Designing a small binder for a DsbD domain

The target is a protein from a Flavobacteriales bacterium that contains the N-terminal domain of the thiol:disulfide interchange protein DsbD. The site is made mostly of loops, with parts of neighbouring strands and a helical stretch near the start of the chain.

The target sequence is: MRDVLQSLLLGLCACCSGMAMAGGPVTWTFAAKPAGNDTVQLLLTATCEQGWHIYALALPSDEGPLPTMVQVEPQAAFRLVGAPLEPKPVEAFDPNFGVAVRYHDGAITITQPLLRKTAQAFPVEGAVEYMACNDKTCLPPRTVTFTVDVPRSK

The binder, a helical miniprotein of 90 residues, starts as: GKLKKIFKKLFKISTKKIEKYKKKGLKNEKNKVKYVFFKILKVFGRVPTEKKKGFARFQAQKLKFERKYPKYKILNIILKILYFIFVFLA

A model of the two together, with the target as the first chain:
């Protein structure tokens, strides 16, 4: 069973490599920025292609699109400090959903503050789940996993 | 066609079930979960009429349900099956 699935996936990859929509309309980058006093800022940057947007962390309607969600894997090396912080989103009517939404376009950075609990370097693992839309259509929701290295404390 | 009739019937059944579980009370978690589930089925029943907008709404509601109610595995499997049925029919 697994070998048949792997063969089908390899065959599909070979056929689709020249036609693939590489990465889709939203690119994510991830970084950690020490901020003094054992504070670290985890930076999650989305860059949307022209005409595309993602949604804010909280939306005004339960009937709307998928809000962006940040998950950080817990571990002893650090503690999360509060909820993720986002820039001020655009408020608008979304024709794909027929409701008011809050969204981001262009390049935006979501920030998750951390408090380090060790002087040693440690990795931060997590994921972002999001939905990207333009004024005519939406893509299936996607999850991007990340690992960001936090350097040793000075 | 026949598919439109099936989706209209799904919409009608879902509407009746929504009212049933609303009357049973939403403080009970199982009733609330079923109420939310049938609201999602109602959205799915409108997909042939609302096309892209209906499917986008269904996808978003399906994922919100999976985020909030991961332990209701049978209900989540049904939503996944409906998602794939529409993808192959669209």
């Amino acid at each position: 069973m697994r070998d048949v699935l792997q063969s089908l996936l390899l065959g599909l990859c070979a056929c689709c490599s020249g036609m693939a929509m590489a990465g889709g309309p939203v690119t994510w980058t991830f970084a950690a920025k020490p901020a003094g006093n054992d504070t670290v800022q985890l930076l999650l940057t989305a860059t949307c292609e022209q005409g595309w947007h993602i949604y804010a962390l909280a939306l005004p309607s339960d009937e709307g699109p998928l809000p962006t969600m940040v998950q950080v894997e817990p571990q002893a090396a650090f503690r999360l400090v509060g909820a993720p912080l986002e820039p001020k989103p655009v408020e608008a009517f979304d024709p794909n959903f027929g409701v008011a939404v809050r969204y981001h376009d262009g390049a935006i950075t979501i920030t998750q503050p951390l408090l380090r609990k060790t002087a040693q370097a440690f990795p931060v693992e997590g994921a972002v789940e999001y939905m990207a839309c333009n004024d005519k259509t939406c893509l299936p929701p996607r999850t991007v996993t990340f690992t960001v290295d936090v350097p040793r404390s000075k | 066609g026949k598919l439109k009739k099936i989706f209209k019937k799904l919409f009608k059944i879902s509407t009746k079930k929504i009212e049933k579980y609303k009357k049973k009370g939403l403080k009970n978690e199982k009733n609330k979960v079923k109420y939310v589930f049938f609201k999602i089925l109602k959205v799915f029943g409108r997909v042939p009429t609302e096309k892209k907008k209906g499917f986008a709404r269904f996808q978003a509601q399906k994922l919100k349900f999976e985020r909030k109610y991961p332990k209701y595995k049978i209900l989540n499997i049904i939503l996944k099956i409906l998602y794939f049925i529409f993808v192959f029919l669209a």

All structures here are computed rather than measured, so every effect on binding is a prediction. Each candidate is compared with the baseline, the best design up to that point. The first baseline is the starting design, which has no dependable position on the target.

What does Ala56Met, in the binder's third helix, do? Predicted affinity rises. With alanine there is no reliable complex to inspect, while methionine rests against the target's Phe97 and Cys138. This change comes alone, so it earns the credit. A longer, nonpolar side chain probably reaches a greasy patch that alanine's methyl group cannot. The candidate becomes the baseline.

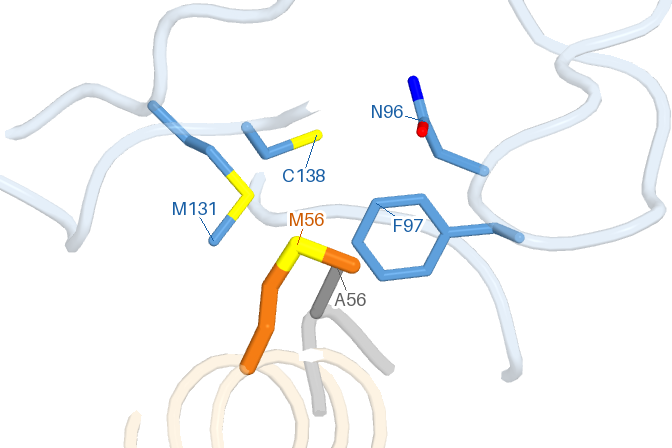
Ala56Met near the target's Asn96, Phe97, Met131 and Cys138, with the old side chain in gray, the new one in orange and target residues in blue. Throughout, dashed lines are the polar contacts of just the one model drawn; some don't hold up in repeat predictions, and the text doesn't count them.

How does Glu50Gln + Gln59Leu fare? The modelled interface improves. Position 50, in the second helix, has no lasting contact with the target before or after. In the third helix, Gln59 lies against the target's Pro141, and Leu59 covers Pro140 as well. The binder's Met56 also picks up Pro140, and its Ala60 meets the target's Leu66. Proline rings offer a hydrocarbon surface that should suit leucine, making it the likelier contributor, although the changes are not tested apart. Both are carried forward.

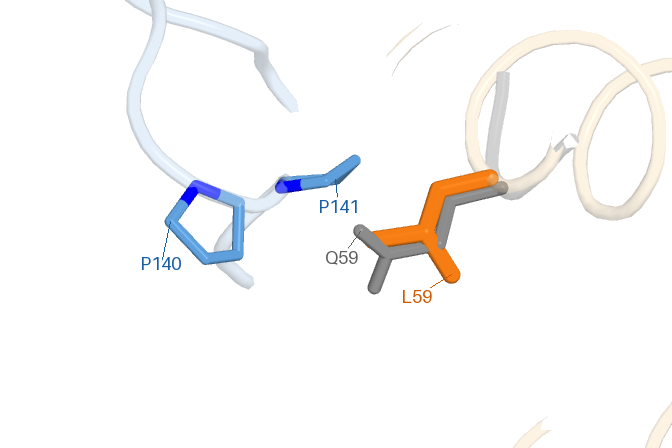
Gln59Leu beside the target's Pro140 and Pro141.

What happens with Lys42Arg + Arg57Ala? Predicted affinity falls sharply, and the binder no longer has a reliable placement. Lys42, in the second helix, makes no regular contact in the baseline, while Arg57, in the third, only grazes the target's Glu63 and Phe97. Alanine gives up that reach, but such light contacts do not readily explain so large a loss. The baseline stays.

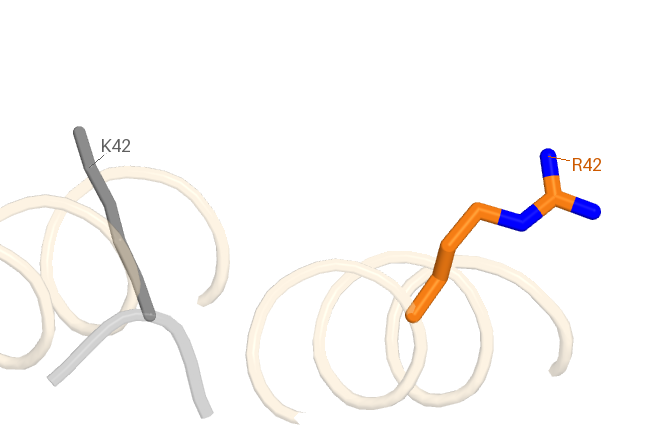
Lys42Arg laid onto the baseline's pose, with no target residue close enough to draw.

And Val36Tyr + Lys42Arg? This candidate underperforms badly in silico, with no settled binding position. Both residues are in the second helix and neither holds the target in the baseline, so the contacts offer no explanation. Arg42 is shared with the previous candidate, which makes it a suspect without convicting it. Neither change is kept.

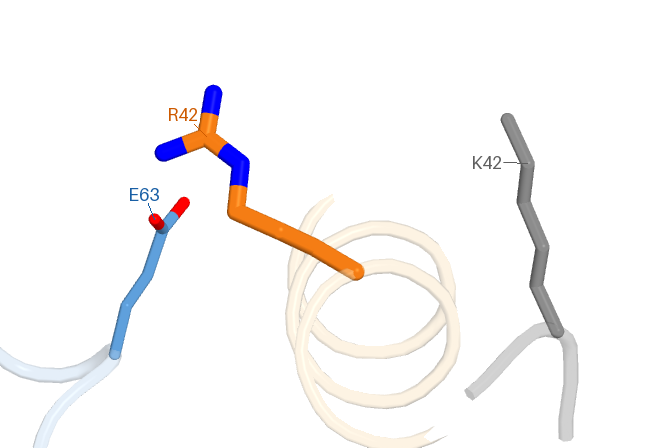
Lys42Arg laid onto the baseline's pose, with the target's Glu63.

What comes of Phe7Ile + Met56Phe? The modelled interface deteriorates severely, leaving no trustworthy pose. Phe7, in the first helix, has no persistent target contact, whereas Met56 sits against the target's Cys138 and Pro140. A rigid ring might not fit there with these neighbours, or losing Phe7 might disturb the binder's own fold. The pair cannot tell us which, and it is dropped.

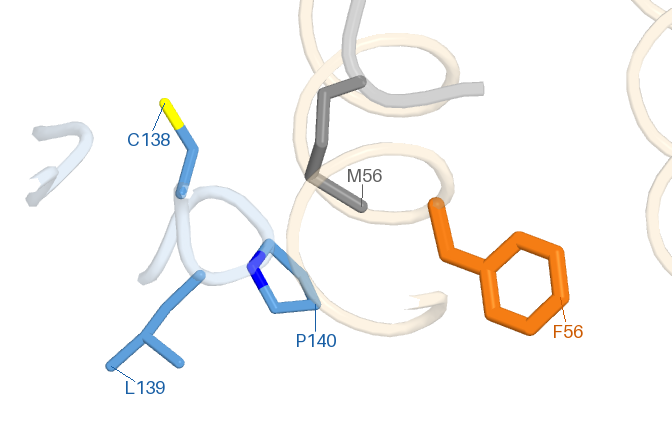
Met56Phe laid onto the baseline's pose, near the target's Cys138, Leu139 and Pro140.

What is the effect of Lys53Pro? Predicted affinity decreases steeply, and the binder's position becomes uncertain. Lys53, in the third helix, only brushes the target's Pro95 and Asn96. Proline removes that long side chain, and it also restricts the backbone and lacks the amide hydrogen that helices use for hydrogen bonding. Either effect could unsettle this part of the interface. Lysine stays.

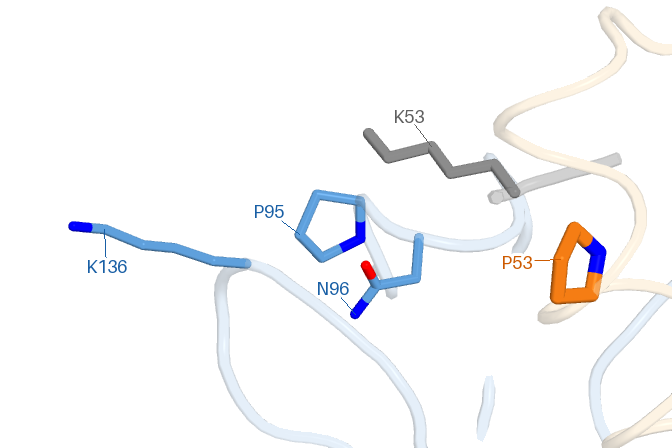
Lys53Pro laid onto the baseline's pose, near the target's Pro95, Asn96 and Lys136.

How about Lys53Met + Leu63Val? The candidate underperforms in silico by a wide margin and finds no convincing pose. Methionine keeps much of lysine's length near the target's Pro95 and Asn96 but loses its charged tip. Leu63, further along the third helix, leans on the target's Leu66, Glu129 and Pro141. Valine branches right next to the backbone, which helices tend to dislike. Either change could be responsible, and both are set aside.

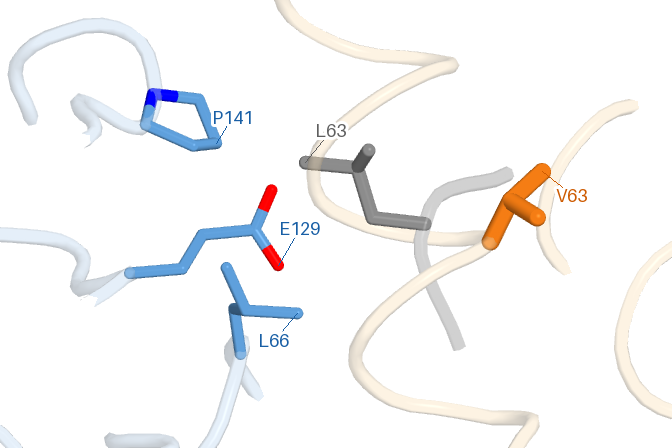
Leu63Val laid onto the baseline's pose, by the target's Leu66, Glu129 and Pro141.

Where does Arg57His + Lys64Thr lead? Predicted affinity drops a long way, with no dependable complex. Histidine shortens the reach of position 57 toward the target's Glu63 and Phe97. Lys64, also in the third helix, has more to lose: it hydrogen bonds to the backbone of the target's Asp62, Gly64 and Pro65 and lies along Leu66 and Pro67. Threonine is probably too short to do that job, though its effect is not isolated. The baseline is unchanged.

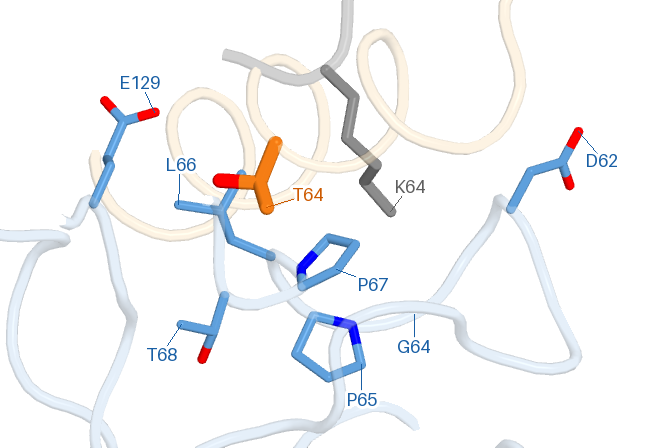
Lys64Thr laid onto the baseline's pose, with the target's Asp62, Gly64, Pro65, Leu66 and Pro67.

What does Met56Arg + Arg67Asn bring? The modelled interface deteriorates greatly, and no clear pose survives. Arginine at 56 puts a charge where methionine meets the target's Cys138 and Pro140. Arg67, in the third helix, forms a salt bridge with the target's Glu129, hydrogen bonds to the backbone of Pro67 and lies against Leu66 and Met69. Asparagine has neither its charge nor its length. Both changes are plausible culprits, and neither goes forward.

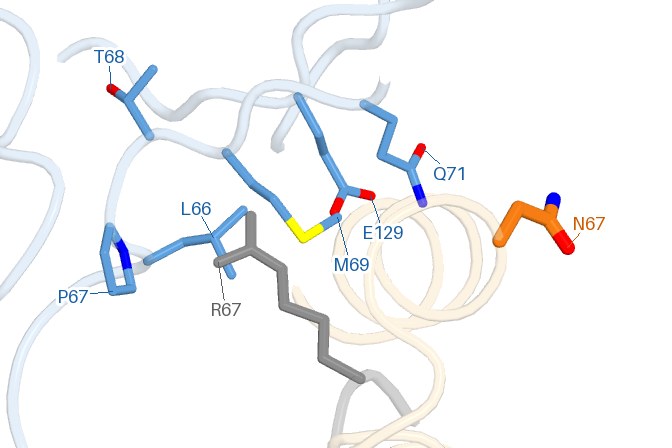
Arg67Asn laid onto the baseline's pose, near the target's Leu66, Pro67, Met69 and Glu129.

How does Arg57Gln + Ala60Leu compare? Predicted affinity falls heavily, and the binder cannot be placed with confidence. Glutamine removes the positive charge near the target's Glu63 and Phe97. Ala60, in the middle of the third helix, nestles against the target's Pro65 and Leu66. If an alanine already touches the target, there may be no room for leucine, even though nonpolar chemistry suits the spot. That remains a guess from a paired change, and the baseline holds.

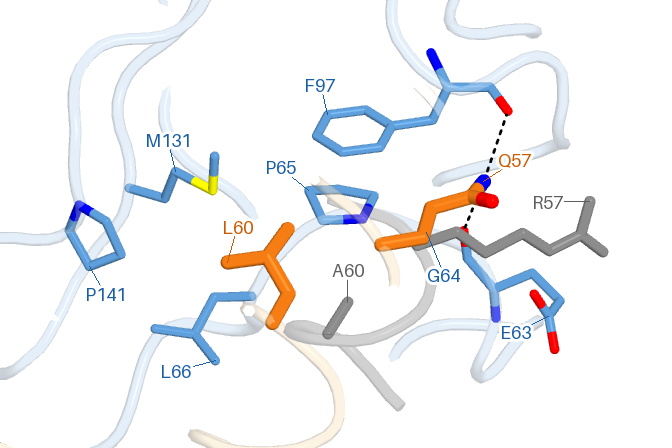
Arg57Gln + Ala60Leu among the target's Glu63, Pro65, Leu66, Phe97 and Pro141.

What about Met56Lys + Leu59Ile? The candidate strongly underperforms in silico and has no well-defined pose. In the baseline, Met56 and Leu59 together cover the target's Cys138, Pro140 and Pro141. Lysine, like arginine before it, brings a charge to a largely nonpolar surface, while isoleucine keeps leucine's size but moves its branch toward the backbone. Chemistry, shape or both may be at fault. The pair is discarded.

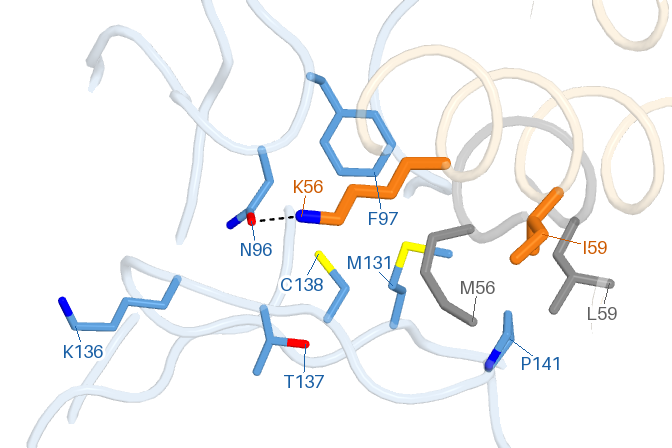
Met56Lys + Leu59Ile near the target's Phe97, Met131, Cys138 and Pro141.

What does Lys64Leu do by itself? Predicted affinity decreases dramatically, and the pose is no longer reliable. Leucine could in principle lie against the target's Leu66 and Pro67, but its side chain cannot hydrogen bond to the backbone of Asp62, Gly64 and Pro65. With no other change involved, this is good evidence that Lys64 matters, most likely because its amino group donates hydrogen bonds to the loop's carbonyl oxygens. Lysine is retained.

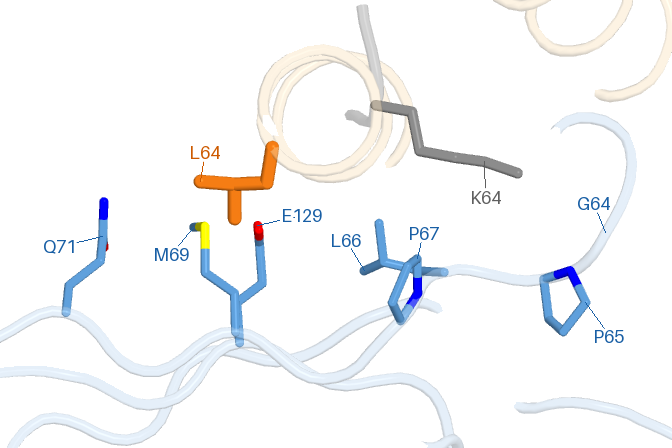
Lys64Leu laid onto the baseline's pose, by the target's Gly64, Pro65, Leu66 and Pro67.

How does Leu59Thr + Lys64Glu turn out? The modelled interface deteriorates drastically, with no credible placement. Threonine offers less nonpolar surface than leucine to the target's Pro140 and Pro141. Glutamate replaces a positive hydrogen-bond donor with a negative acceptor, a poor partner for the backbone oxygens around the target's Asp62. The result fits the other losses at position 64, although Thr59 may share the blame. The baseline remains.

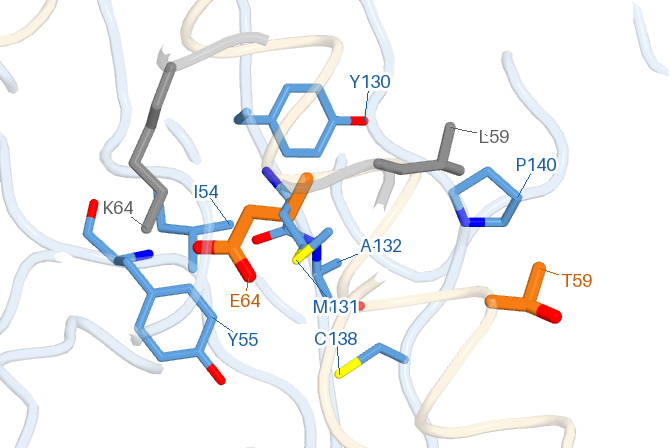
Leu59Thr + Lys64Glu laid onto the baseline's pose, with target residues including Tyr130, Met131, Cys138 and Pro140.

What follows from Lys53Ser + Leu59Val? Predicted affinity falls substantially. The binder still has a pose, but a shifted one. Lys53 skims the target's Pro95 and Asn96, whereas serine skims only Asn96. Valine keeps the target's Pro141 but gives up Pro140. The binder's Arg57 settles more firmly against the target's Phe97, which evidently does not compensate. Both shorter side chains seem to leave useful surface uncovered, and neither is adopted.

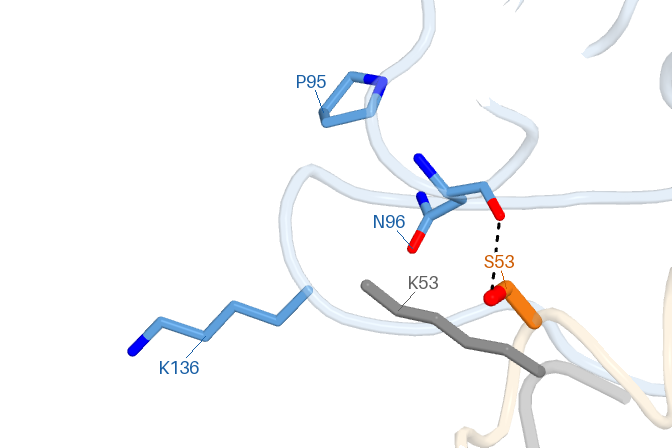
Lys53Ser near the target's Pro95, Asn96 and Lys136.

What happens with Met56Phe + Leu63Ala? Predicted affinity increases greatly, and the binder shifts on the target. Where methionine meets the target's Cys138 and Pro140, phenylalanine contacts Asn96, Phe97, Thr137 and Cys138, spanning neighbouring loops. Ala63 keeps the target's Leu66 and Pro141 but leaves Glu129. The binder's Ala60 loses touch with the target's Leu66, and Lys64 with Pro67.

The same phenylalanine fares badly alongside Phe7Ile, so context matters. Perhaps trimming position 63 lets the helix settle where the ring fits, or perhaps Ile7 causes the earlier loss. Neither change can take sole credit, and together they form the new baseline.

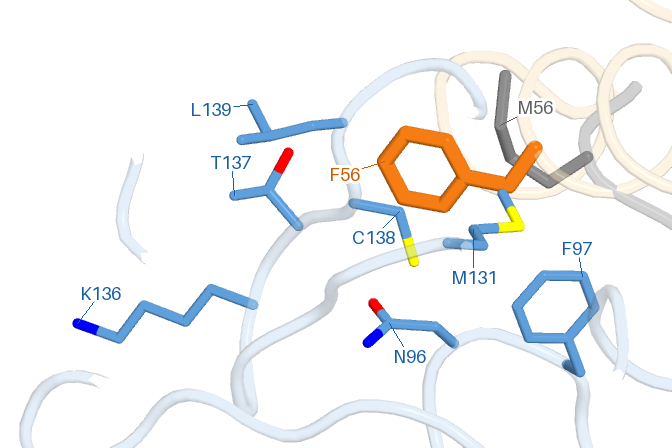
Met56Phe among the target's Asn96, Phe97, Thr137 and Cys138.

How does Gly54Asn + Phe56Met perform? It underperforms markedly in silico, and the pose moves again. Position 54, in the third helix, has no sustained target contact as either residue. Methionine at 56 keeps the target's Cys138 but trades Asn96, Phe97 and Thr137 for Met131, Leu139 and Pro140. The binder's Ala60 gains the target's Met131, and its Phe84 gains Leu12, so new contacts alone do not make a better design. The result suggests that the ring is valuable, though Asn54 could also be harmful. Gly54 and Phe56 stay.

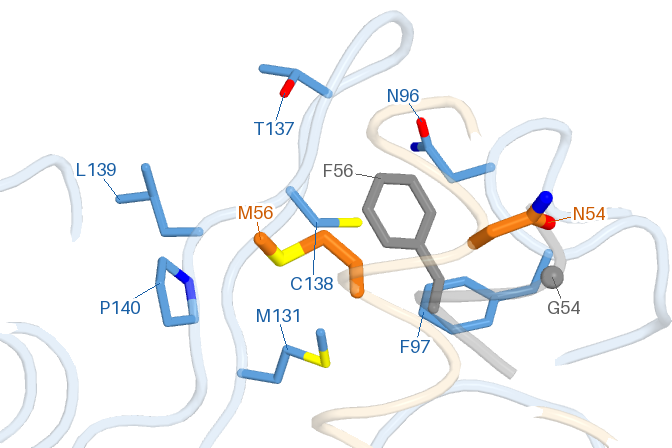
Phe56Met, made together with Gly54Asn, near the target's Asn96, Phe97, Met131, Cys138 and Pro140.

What does Phe65Tyr do? Predicted affinity falls steeply, and the binder loses its defined position. Phe65 is in the third helix but has no consistent contact with the target, so the interface does not explain the loss. The added hydroxyl might disturb the binder's own packing. The change is not kept.

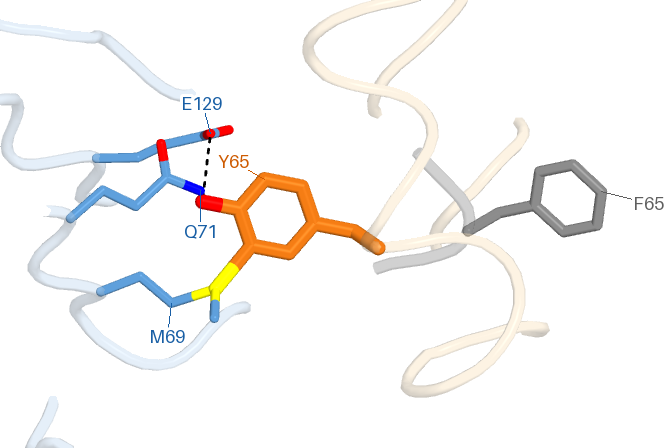
Phe65Tyr laid onto the baseline's pose, with the target's Met69, Gln71 and Glu129.

The best design overall is the baseline established by Met56Phe + Leu63Ala. Relative to the start, it carries Glu50Gln + Ala56Phe + Gln59Leu + Leu63Ala. It far outperforms the starting design in silico, and its interface is predicted with confidence.

Its sequence is: GKLKKIFKKLFKISTKKIEKYKKKGLKNEKNKVKYVFFKILKVFGRVPTQKKKGFFRFLAQKAKFERKYPKYKILNIILKILYFIFVFLA

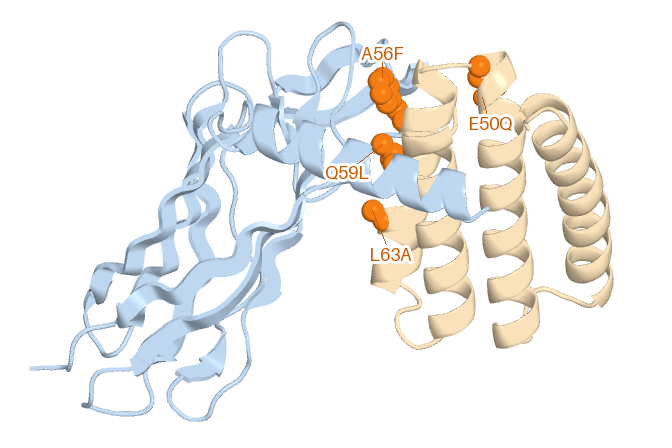
The whole final complex, with the target in pale blue, the binder in pale orange and the side chains that differ from the start as orange spheres.

For this target, the predictions favor an interface carried by one face of the binder's third helix, with nonpolar side chains at its centre. Position 56 does best as phenylalanine, paired with alanine at 63, against the target's Asn96, Phe97, Thr137 and Cys138. Leucine at 59 covers the target's Pro140 and Pro141. Small residues suit 60, against the target's Pro65 and Phe97, and 63, against Leu66 and Pro141. From the fourth helix, the binder's Phe88 adds a nonpolar contact with the target's Leu12.

Around that centre, the models favor long side chains that donate hydrogen bonds to the target's backbone. Lys64 has the clearest support, reaching the target's Asp62, Gly64 and Pro65. Arg67 bonds to the backbone of the target's Pro67 and Glu129 and forms a salt bridge with Glu129. Lys53 reaches the backbone of the target's Pro95, Arg57 that of Phe97, and Gln61 that of Asp62.

The clearest things to avoid, each tested alone, are proline at 53, leucine at 64 and tyrosine at 65. On the weaker evidence of paired changes, the predictions also disfavor a positive charge at 56, bulk at 60, side chains branched next to the backbone at 59 or 63, and shorter residues at 53, 57 or 67. Even positions with no steady target contact deserve care, since a conservative change there can undo the predicted binding.